Designing a minibinder against ribosome-binding factor A

This site on ribosome-binding factor A mixes oily side chains with acidic and basic ones across helices and strands. The chemical problem is to cover such a surface closely while paying as little as possible for taking its charged groups out of water.

Target sequence: MLEQTSYRVERISELIRRELTLLLKTTTKDPRLSGVMITDVLASRDLSSAKVFYTVTKEDRTVVEPILSKASGFFRSRLSKTLDLRHTPALGFIFDSASNTGARIEQLLSKL

Starting minibinder, 78 residues: SPTPFQRYMRLLRIVLGTLKRNAATDDEEEHAELRVEFREFIAMAEEFMGEADEGDPEQAKMKRFLQKVVRAVKKHLA

Predicted complex (target, then binder):
């Protein structure tokens, strides 16, 4: 039962990641987004929200973050149509910082 | 094709997920699954580290951190 729910969430998360990656390549016209890449998507258990992790290779994240935030409704609308979801998750864009992730890993390594 | 940074961040996300599950469970069957995941992580991380361009300061940092993680995980599995 919980495994079925987890599988569905993982499947939907991967579909969102693939579709957002495609939309960034094909539909966004803002040159400041040209270096944005989606690294992971983590949808919530009830699929009401999804954390969208991204990295930047050209612009500073302070330039990119507000553009992605303002475009979240556009992305959500496109996902709703493409994935034929009854309820499409609200998207939160989170910068994928190596230092933040590394600190969390170090905390957990200390508990091995 | 993914950049070295994208590959690195993916490795960090994989091991973070495995570490979180390891910290959250006492189930013996799940621990056996987690040991397999840790070994798979080690293999992927060592492949990345072998390909890393040490002349690139950023890739050298990535390699050093992964070496630290791999050492700790190997000690846990021993």
């Amino acid at each position: 039962m919980l495994e079925q729910t987890s599988y569905r969430v993982e499947r939907i998360s991967e579909l969102i990641r693939r579709e957002l990656t495609l939309l960034l390549k094909t539909t966004t016209k803002d040159p400041r987004l040209s270096g944005v890449m989606i690294t992971d998507v983590l949808a919530s258990r009830d699929l009401s929200s999804a954390k969208v992790f991204y990295t930047v290779t050209k612009e500073d994240r302070t330039v990119v973050e507000p553009i992605l935030s303002k475009a979240s409704g556009f992305f959500r609308s496109r996902l709703s149509k493409t994935l034929d979801l009854r309820h499409t998750p609200a998207l939160g864009f989170i910068f994928d910082s190596a230092s933040n992730t590394g600190a969390r890993i170090e905390q957990l390594l200390s508990k091995l | 094709s993914p950049t070295p940074f994208q590959r690195y961040m993916r490795l960090l996300r994989i091991v973070l997920g495995t570490l979180k599950r390891n910290a959250a469970t006492d189930d013996e069957e799940e621990h056996a699954e987690l040991r397999v995941e840790f070994r798979e992580f080690i293999a992927m991380a060592e492949e990345f580290m072998g390909e890393a361009d040490e002349g690139d300061p950023e890739q050298a940092k990535m390699k050093r951190f992964l070496q630290k993680v791999v050492r700790a995980v190997k000690k846990h599995l021993a």

All structures and binding outcomes here are computed predictions, untested by experiment. Each trial makes a replacement in the running best, which is initially the starting binder.

1. Problem: Binder Gln6, in helix 1, rests against target Met37. Does predicted binding survive p.Gln6Ile intact? Solution: Yes, intact, but without a gain the replacement is not kept. Isoleucine also meets Met37, suggesting that either side chain can supply this contact.

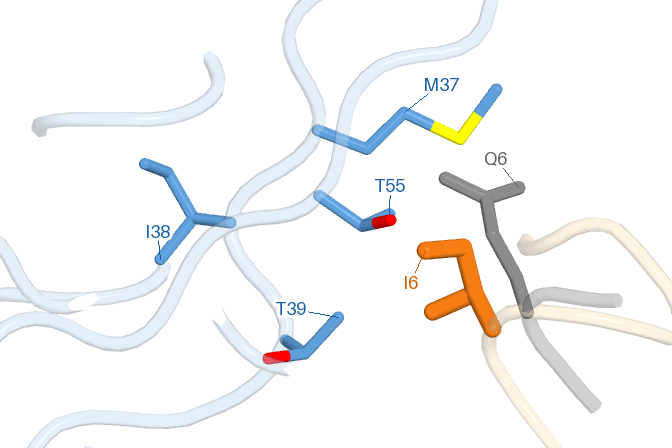
The p.Gln6Ile site, with the old side chain gray, the new one orange, and target Met37, Ile38, Thr39 and Thr55 blue. These views use one predicted model apiece and draw its polar contacts as dashes; only those that persist from model to model count as bonds in the text.

2. Problem: Binder Phe5, in helix 1, lies against target Thr55. Does p.Phe5Leu compromise predicted binding relative to the running best? Solution: No, it matches it, and Phe5 stays. Leucine touches target Met37 instead, perhaps trading one modest contact for another.

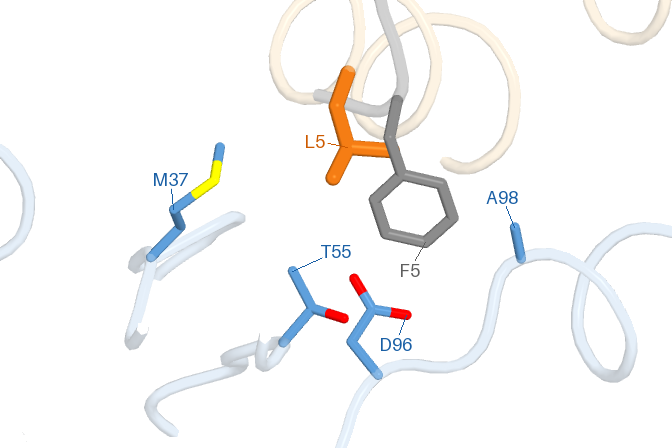
Replacement p.Phe5Leu with target Met37, Thr55, Asp96 and Ala98.

3. Problem: Binder Ala72, in helix 3, touches target Leu109. Is it correct to say that the p.Ala72Val variant outperforms the running best in predicted binding? Solution: Incorrect; performance is on par, so Ala72 remains. Valine meets the same leucine, and its extra bulk apparently adds little.

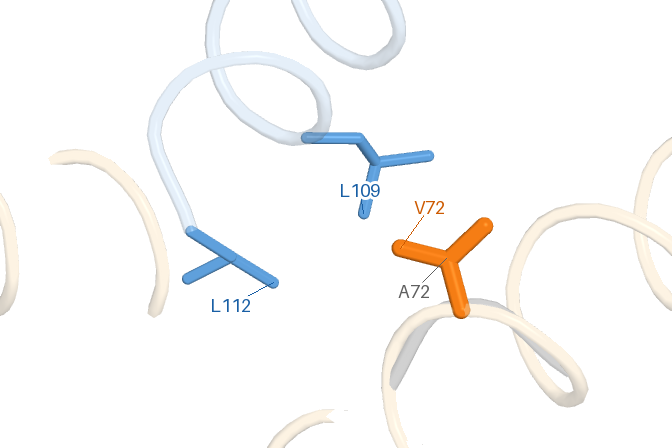
Replacement p.Ala72Val with target Leu109 and Leu112, the old binder superimposed on the new pose.

4. Problem: Binder His76, in helix 3, contacts target Leu112. Does modelled binding survive p.His76Leu intact? Solution: Yes, intact, and the running best stands. Leucine keeps that contact. Binder Gln6 gains a hydrogen bond to the backbone of target Thr39 while binder Leu19 leaves target Leu112, changes that may cancel.

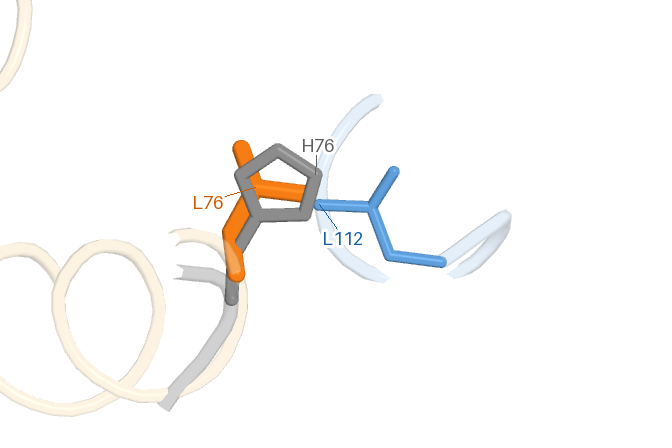
Replacement p.His76Leu with target Leu112, the old binder superimposed on the new pose.

5. Problem: Binder Leu16, in helix 1, sits against target Arg104 and Ile105. Does p.Leu16Glu compromise computed binding? Solution: No, it matches the running best, which keeps Leu16. Glutamate retains both neighbours and forms a salt bridge with Arg104, and binder Lys20 reaches target Leu108. However, binder Leu19 and Val69 lose target Ile105, possibly offsetting those gains.

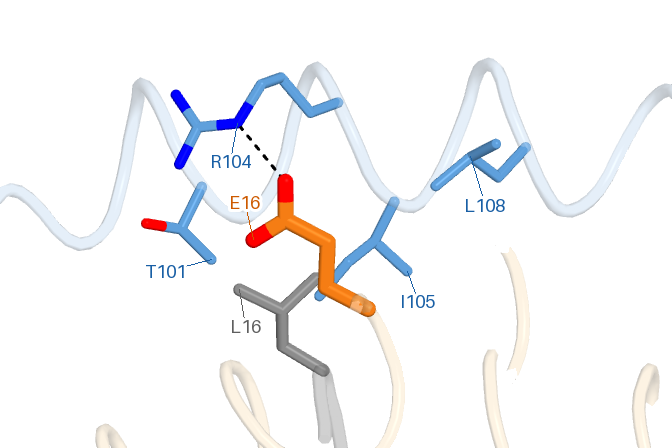
Replacement p.Leu16Glu with target Thr101, Arg104, Ile105 and Leu108.

6. Problem: Binder Leu19, in helix 1, contacts target Ile105, Leu108, Leu109 and Leu112. Is it correct to say that p.Leu19Trp outperforms the running best in predicted binding? Solution: Incorrect; it underperforms by a wide margin and is dropped. The variant cannot be placed reliably on the target, so its contacts are unknown. The large indole ring probably overcrowds an oily patch that accommodates leucine.

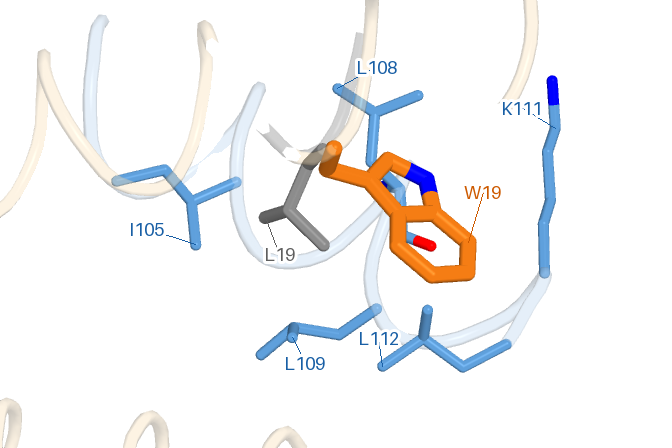
Replacement p.Leu19Trp overlaid on the earlier design's pose, with target Ile105, Leu108, Leu109 and Leu112.

7. Problem: Binder Arg10, in helix 1, has no lasting contact with the target. Does predicted binding survive p.Arg10Glu intact? Solution: Yes, and it improves greatly, making this the running best. Glutamate only grazes target Met37, but binder Phe5 now meets target Thr57, binder Gln6 hydrogen-bonds to that threonine, and binder Met9 reaches Met37. Reversing the charge may let the helix settle more favorably, although the glutamate's own contact does not explain the gain.

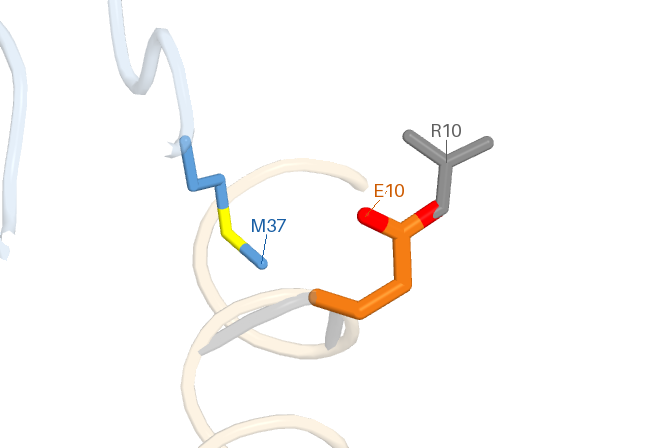
Replacement p.Arg10Glu with target Met37, the old binder superimposed on the new pose.

8. Problem: Binder Arg13, in helix 1, now touches target Thr39 and Arg17, placing two positive charges close together. Does p.Arg13Met compromise modelled binding? Solution: Yes, it compromises it, and is not kept. Methionine touches target Met37 and Thr39 but not Arg17. Binder Arg21 gains target Tyr7, while binder Glu30 loses its hydrogen bond to that tyrosine and binder Met9 leaves target Thr55. Relief from repulsion seemingly fails to repay the lost contacts.

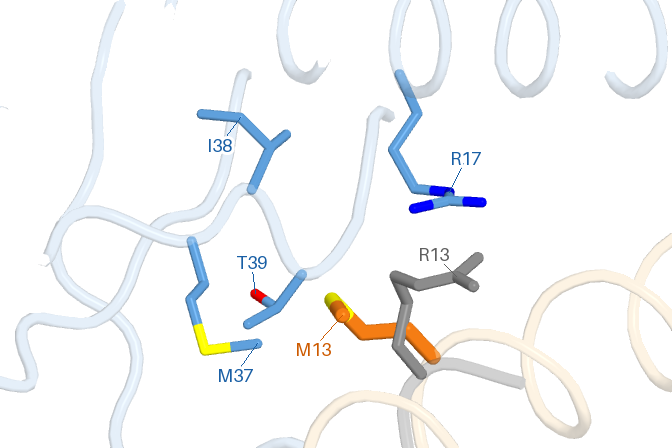
Replacement p.Arg13Met with target Arg17, Met37, Ile38 and Thr39.

9. Problem: Binder Arg13 still lies against target Arg17 and Thr39. Is it correct to say that p.Arg13Ile outperforms the running best in predicted binding? Solution: Correct; it far outperforms it and is carried forward. Isoleucine touches target Arg17, Met37 and Thr39. Binder Gln6 gains target Met37, and binder Arg21 gains target Tyr7 and Glu10. Methionine also removes the charge and costs the same binder Met9 and Glu30 contacts, so the advantage probably lies in a branched shape that stays against Arg17 without repelling it.

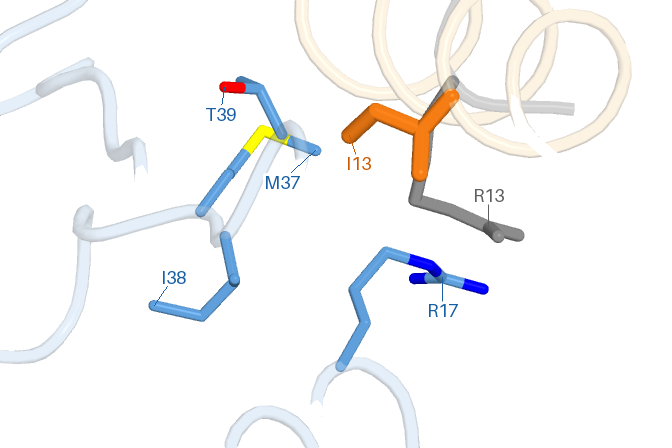
Replacement p.Arg13Ile with target Arg17, Met37, Ile38 and Thr39.

10. Problem: Binder Lys20, in helix 1, forms salt bridges with target Glu10 and Asp40 and hydrogen-bonds to the backbone of target Val41. Does computed binding survive p.Lys20Tyr intact? Solution: No, it weakens sharply, so Lys20 stays. Tyrosine hydrogen-bonds to Asp40 and touches target Leu108. Binder Glu30 regains its bond to target Tyr7, but binder Arg21 loses target Tyr7, Glu10 and Arg11. A neutral ring is probably a poor substitute for a positive charge between two acids.

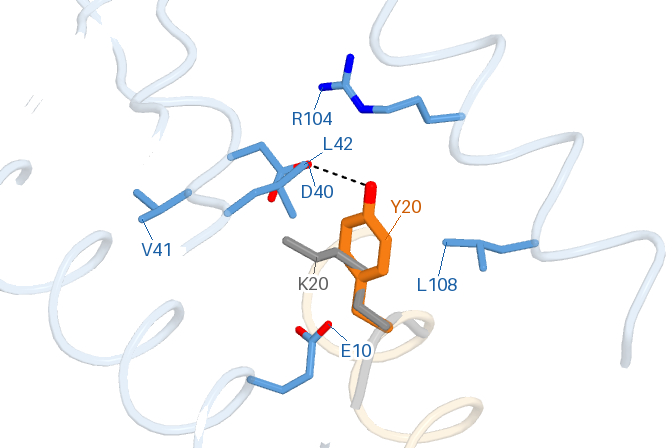
Replacement p.Lys20Tyr with target Glu10, Asp40, Val41 and Leu108.

11. Problem: Binder Thr18, in helix 1, makes no consistent target contact. Does p.Thr18Ile compromise predicted binding? Solution: No, it matches the running best and is set aside. Isoleucine finds no partner either, which likely explains the tie.

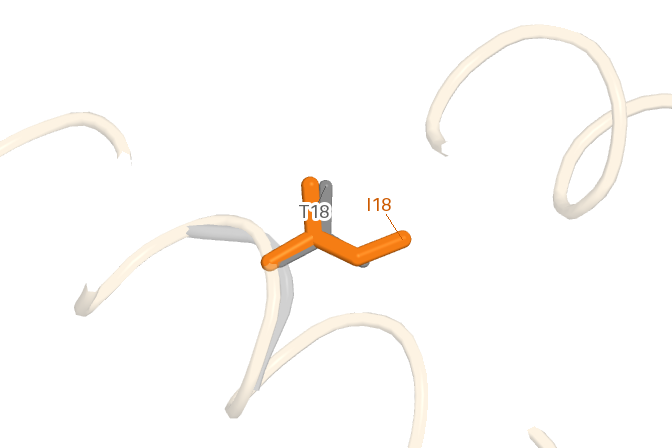
Replacement p.Thr18Ile, with no target residue near enough to draw.

12. Problem: Binder Gln59, in helix 3, has no regular partner on the target. Is it correct to say that p.Gln59Glu outperforms the running best in modelled binding? Solution: Incorrect; performance is on par, and Gln59 remains. The new charge seems too distant to matter, and binder Arg21 loses target Arg11 at no evident cost.

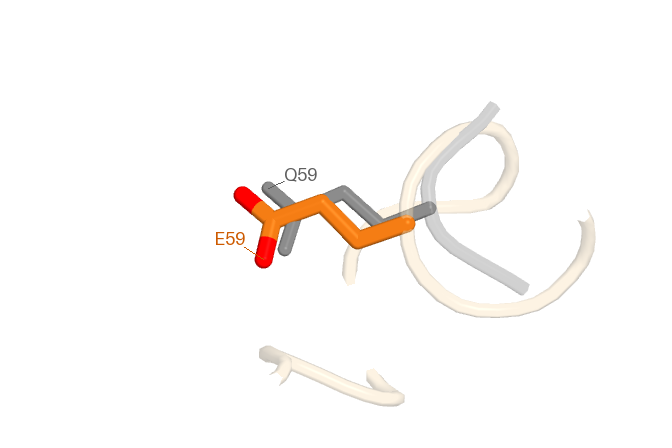
Replacement p.Gln59Glu, with no target residue near enough to draw.

13. Problem: Binder Lys68, in helix 3, forms a salt bridge with target Glu106. Does predicted binding survive p.Lys68Glu intact? Solution: Yes, intact, though the replacement is not adopted. Two negative charges now sit close together. Water may screen this pair, leaving both attraction and repulsion weak.

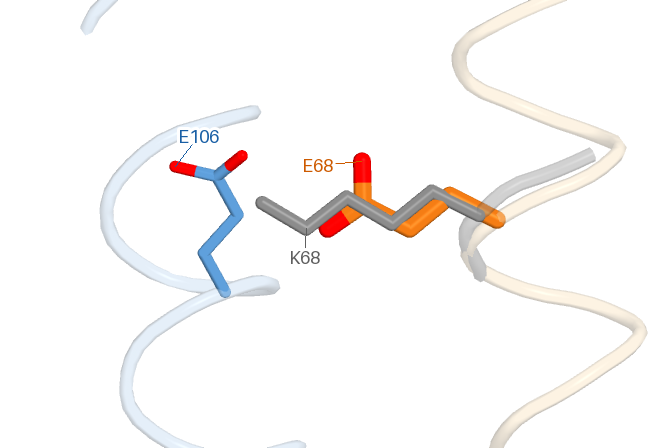
Replacement p.Lys68Glu with target Glu106.

14. Problem: Binder Leu34, in helix 2, brushes target Tyr7. Does p.Leu34Val compromise computed binding? Solution: No, it matches the running best, which is unchanged. The shorter valine has no lasting target contact. Binder Met9 regains target Thr55 and binder Glu30 bonds to Tyr7, while binder Arg21 loses target Tyr7, Glu10 and Arg11 and binder Asp26 nears the similarly charged target Glu3. These shifts may balance.

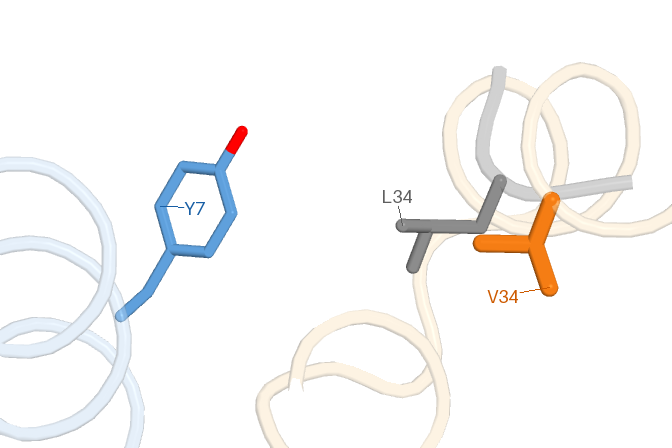
Replacement p.Leu34Val with target Tyr7.

15. Problem: Binder Gln6 now touches target Met37 and hydrogen-bonds to target Thr57. Is it correct to say that p.Gln6Asn outperforms the running best in predicted binding? Solution: Incorrect; the two are on par, and Gln6 stays. The shorter asparagine only skims both residues and loses the hydrogen bond, suggesting that this bond contributes little.

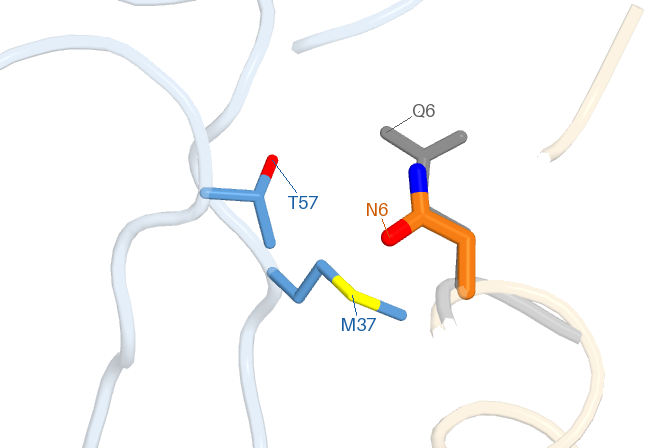
Replacement p.Gln6Asn with target Met37 and Thr57.

16. Problem: Binder Val73, in helix 3, lightly touches target Leu109. Does modelled binding survive p.Val73Ile intact? Solution: Yes, intact, and the running best stands. Isoleucine grazes target Leu109 and Leu112, probably too lightly to help.

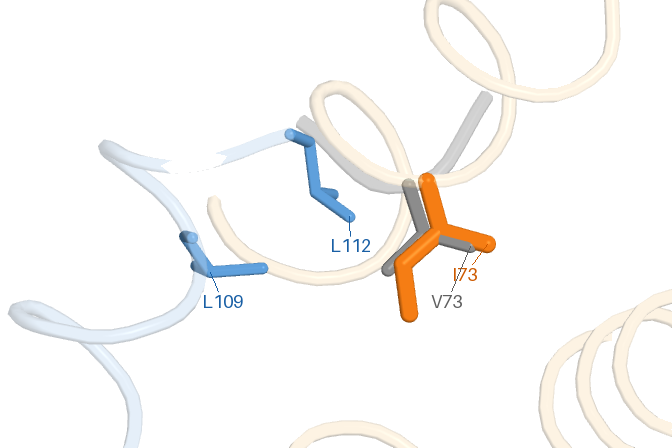
Replacement p.Val73Ile with target Leu109 and Leu112.

17. Problem: Binder Ala23, in helix 1, just reaches target Leu108. Does p.Ala23Thr compromise predicted binding? Solution: No, it matches the running best and is not kept. Threonine sits more fully against Leu108, while binder Asp26 approaches target Glu3. The added contact may be too small to matter, or be offset by repulsion between those acids.

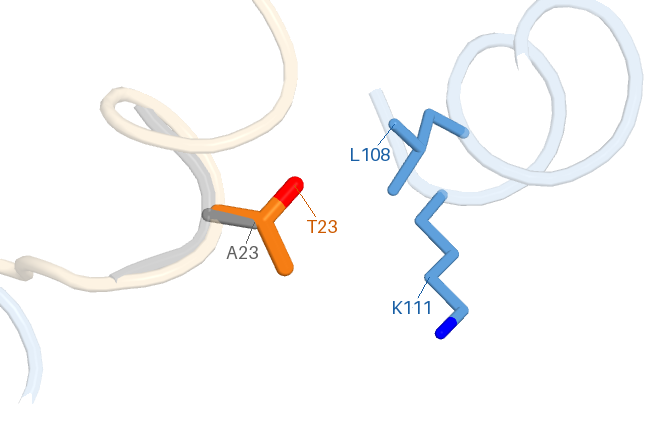
Replacement p.Ala23Thr with target Leu108 and Lys111.

The overall best design is p.Arg10Glu + p.Arg13Ile, with a confidently modelled interface and far better predicted binding than the start.

Its sequence: SPTPFQRYMELLIIVLGTLKRNAATDDEEEHAELRVEFREFIAMAEEFMGEADEGDPEQAKMKRFLQKVVRAVKKHLA

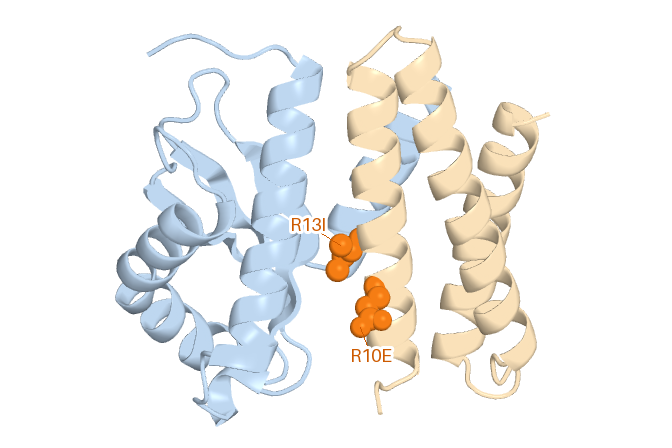
The final complex, with the target pale blue, the binder pale orange, and the side chains of p.Arg10Glu + p.Arg13Ile as orange spheres.

What does this target want from a binder? The predictions favor a nonpolar face over target Ile105, Leu108, Leu109 and Leu112, supplied by binder Leu12, Val15, Leu16 and Leu19 in helix 1 and Phe65, Val69 and Ala72 in helix 3. Several of these are untested, so their roles rest on modelled contacts alone. Binder Phe5, Gln6 and Met9 extend the interface over target Met37, Thr57 and Ala98.

The clearest predicted preferences lie along binder helix 1: glutamate over arginine at position 10, branched and uncharged isoleucine at 13, a leucine-sized side chain at 19, and positive lysine at 20 between target Glu10 and Asp40. The predictions disfavor arginine or methionine at 13, tryptophan at 19 and tyrosine at 20. They show little reward for extra hydrophobic character at binder positions 18, 72, 73 or 76, and little dependence on the hydrogen bond from position 6 or the salt bridge from position 68.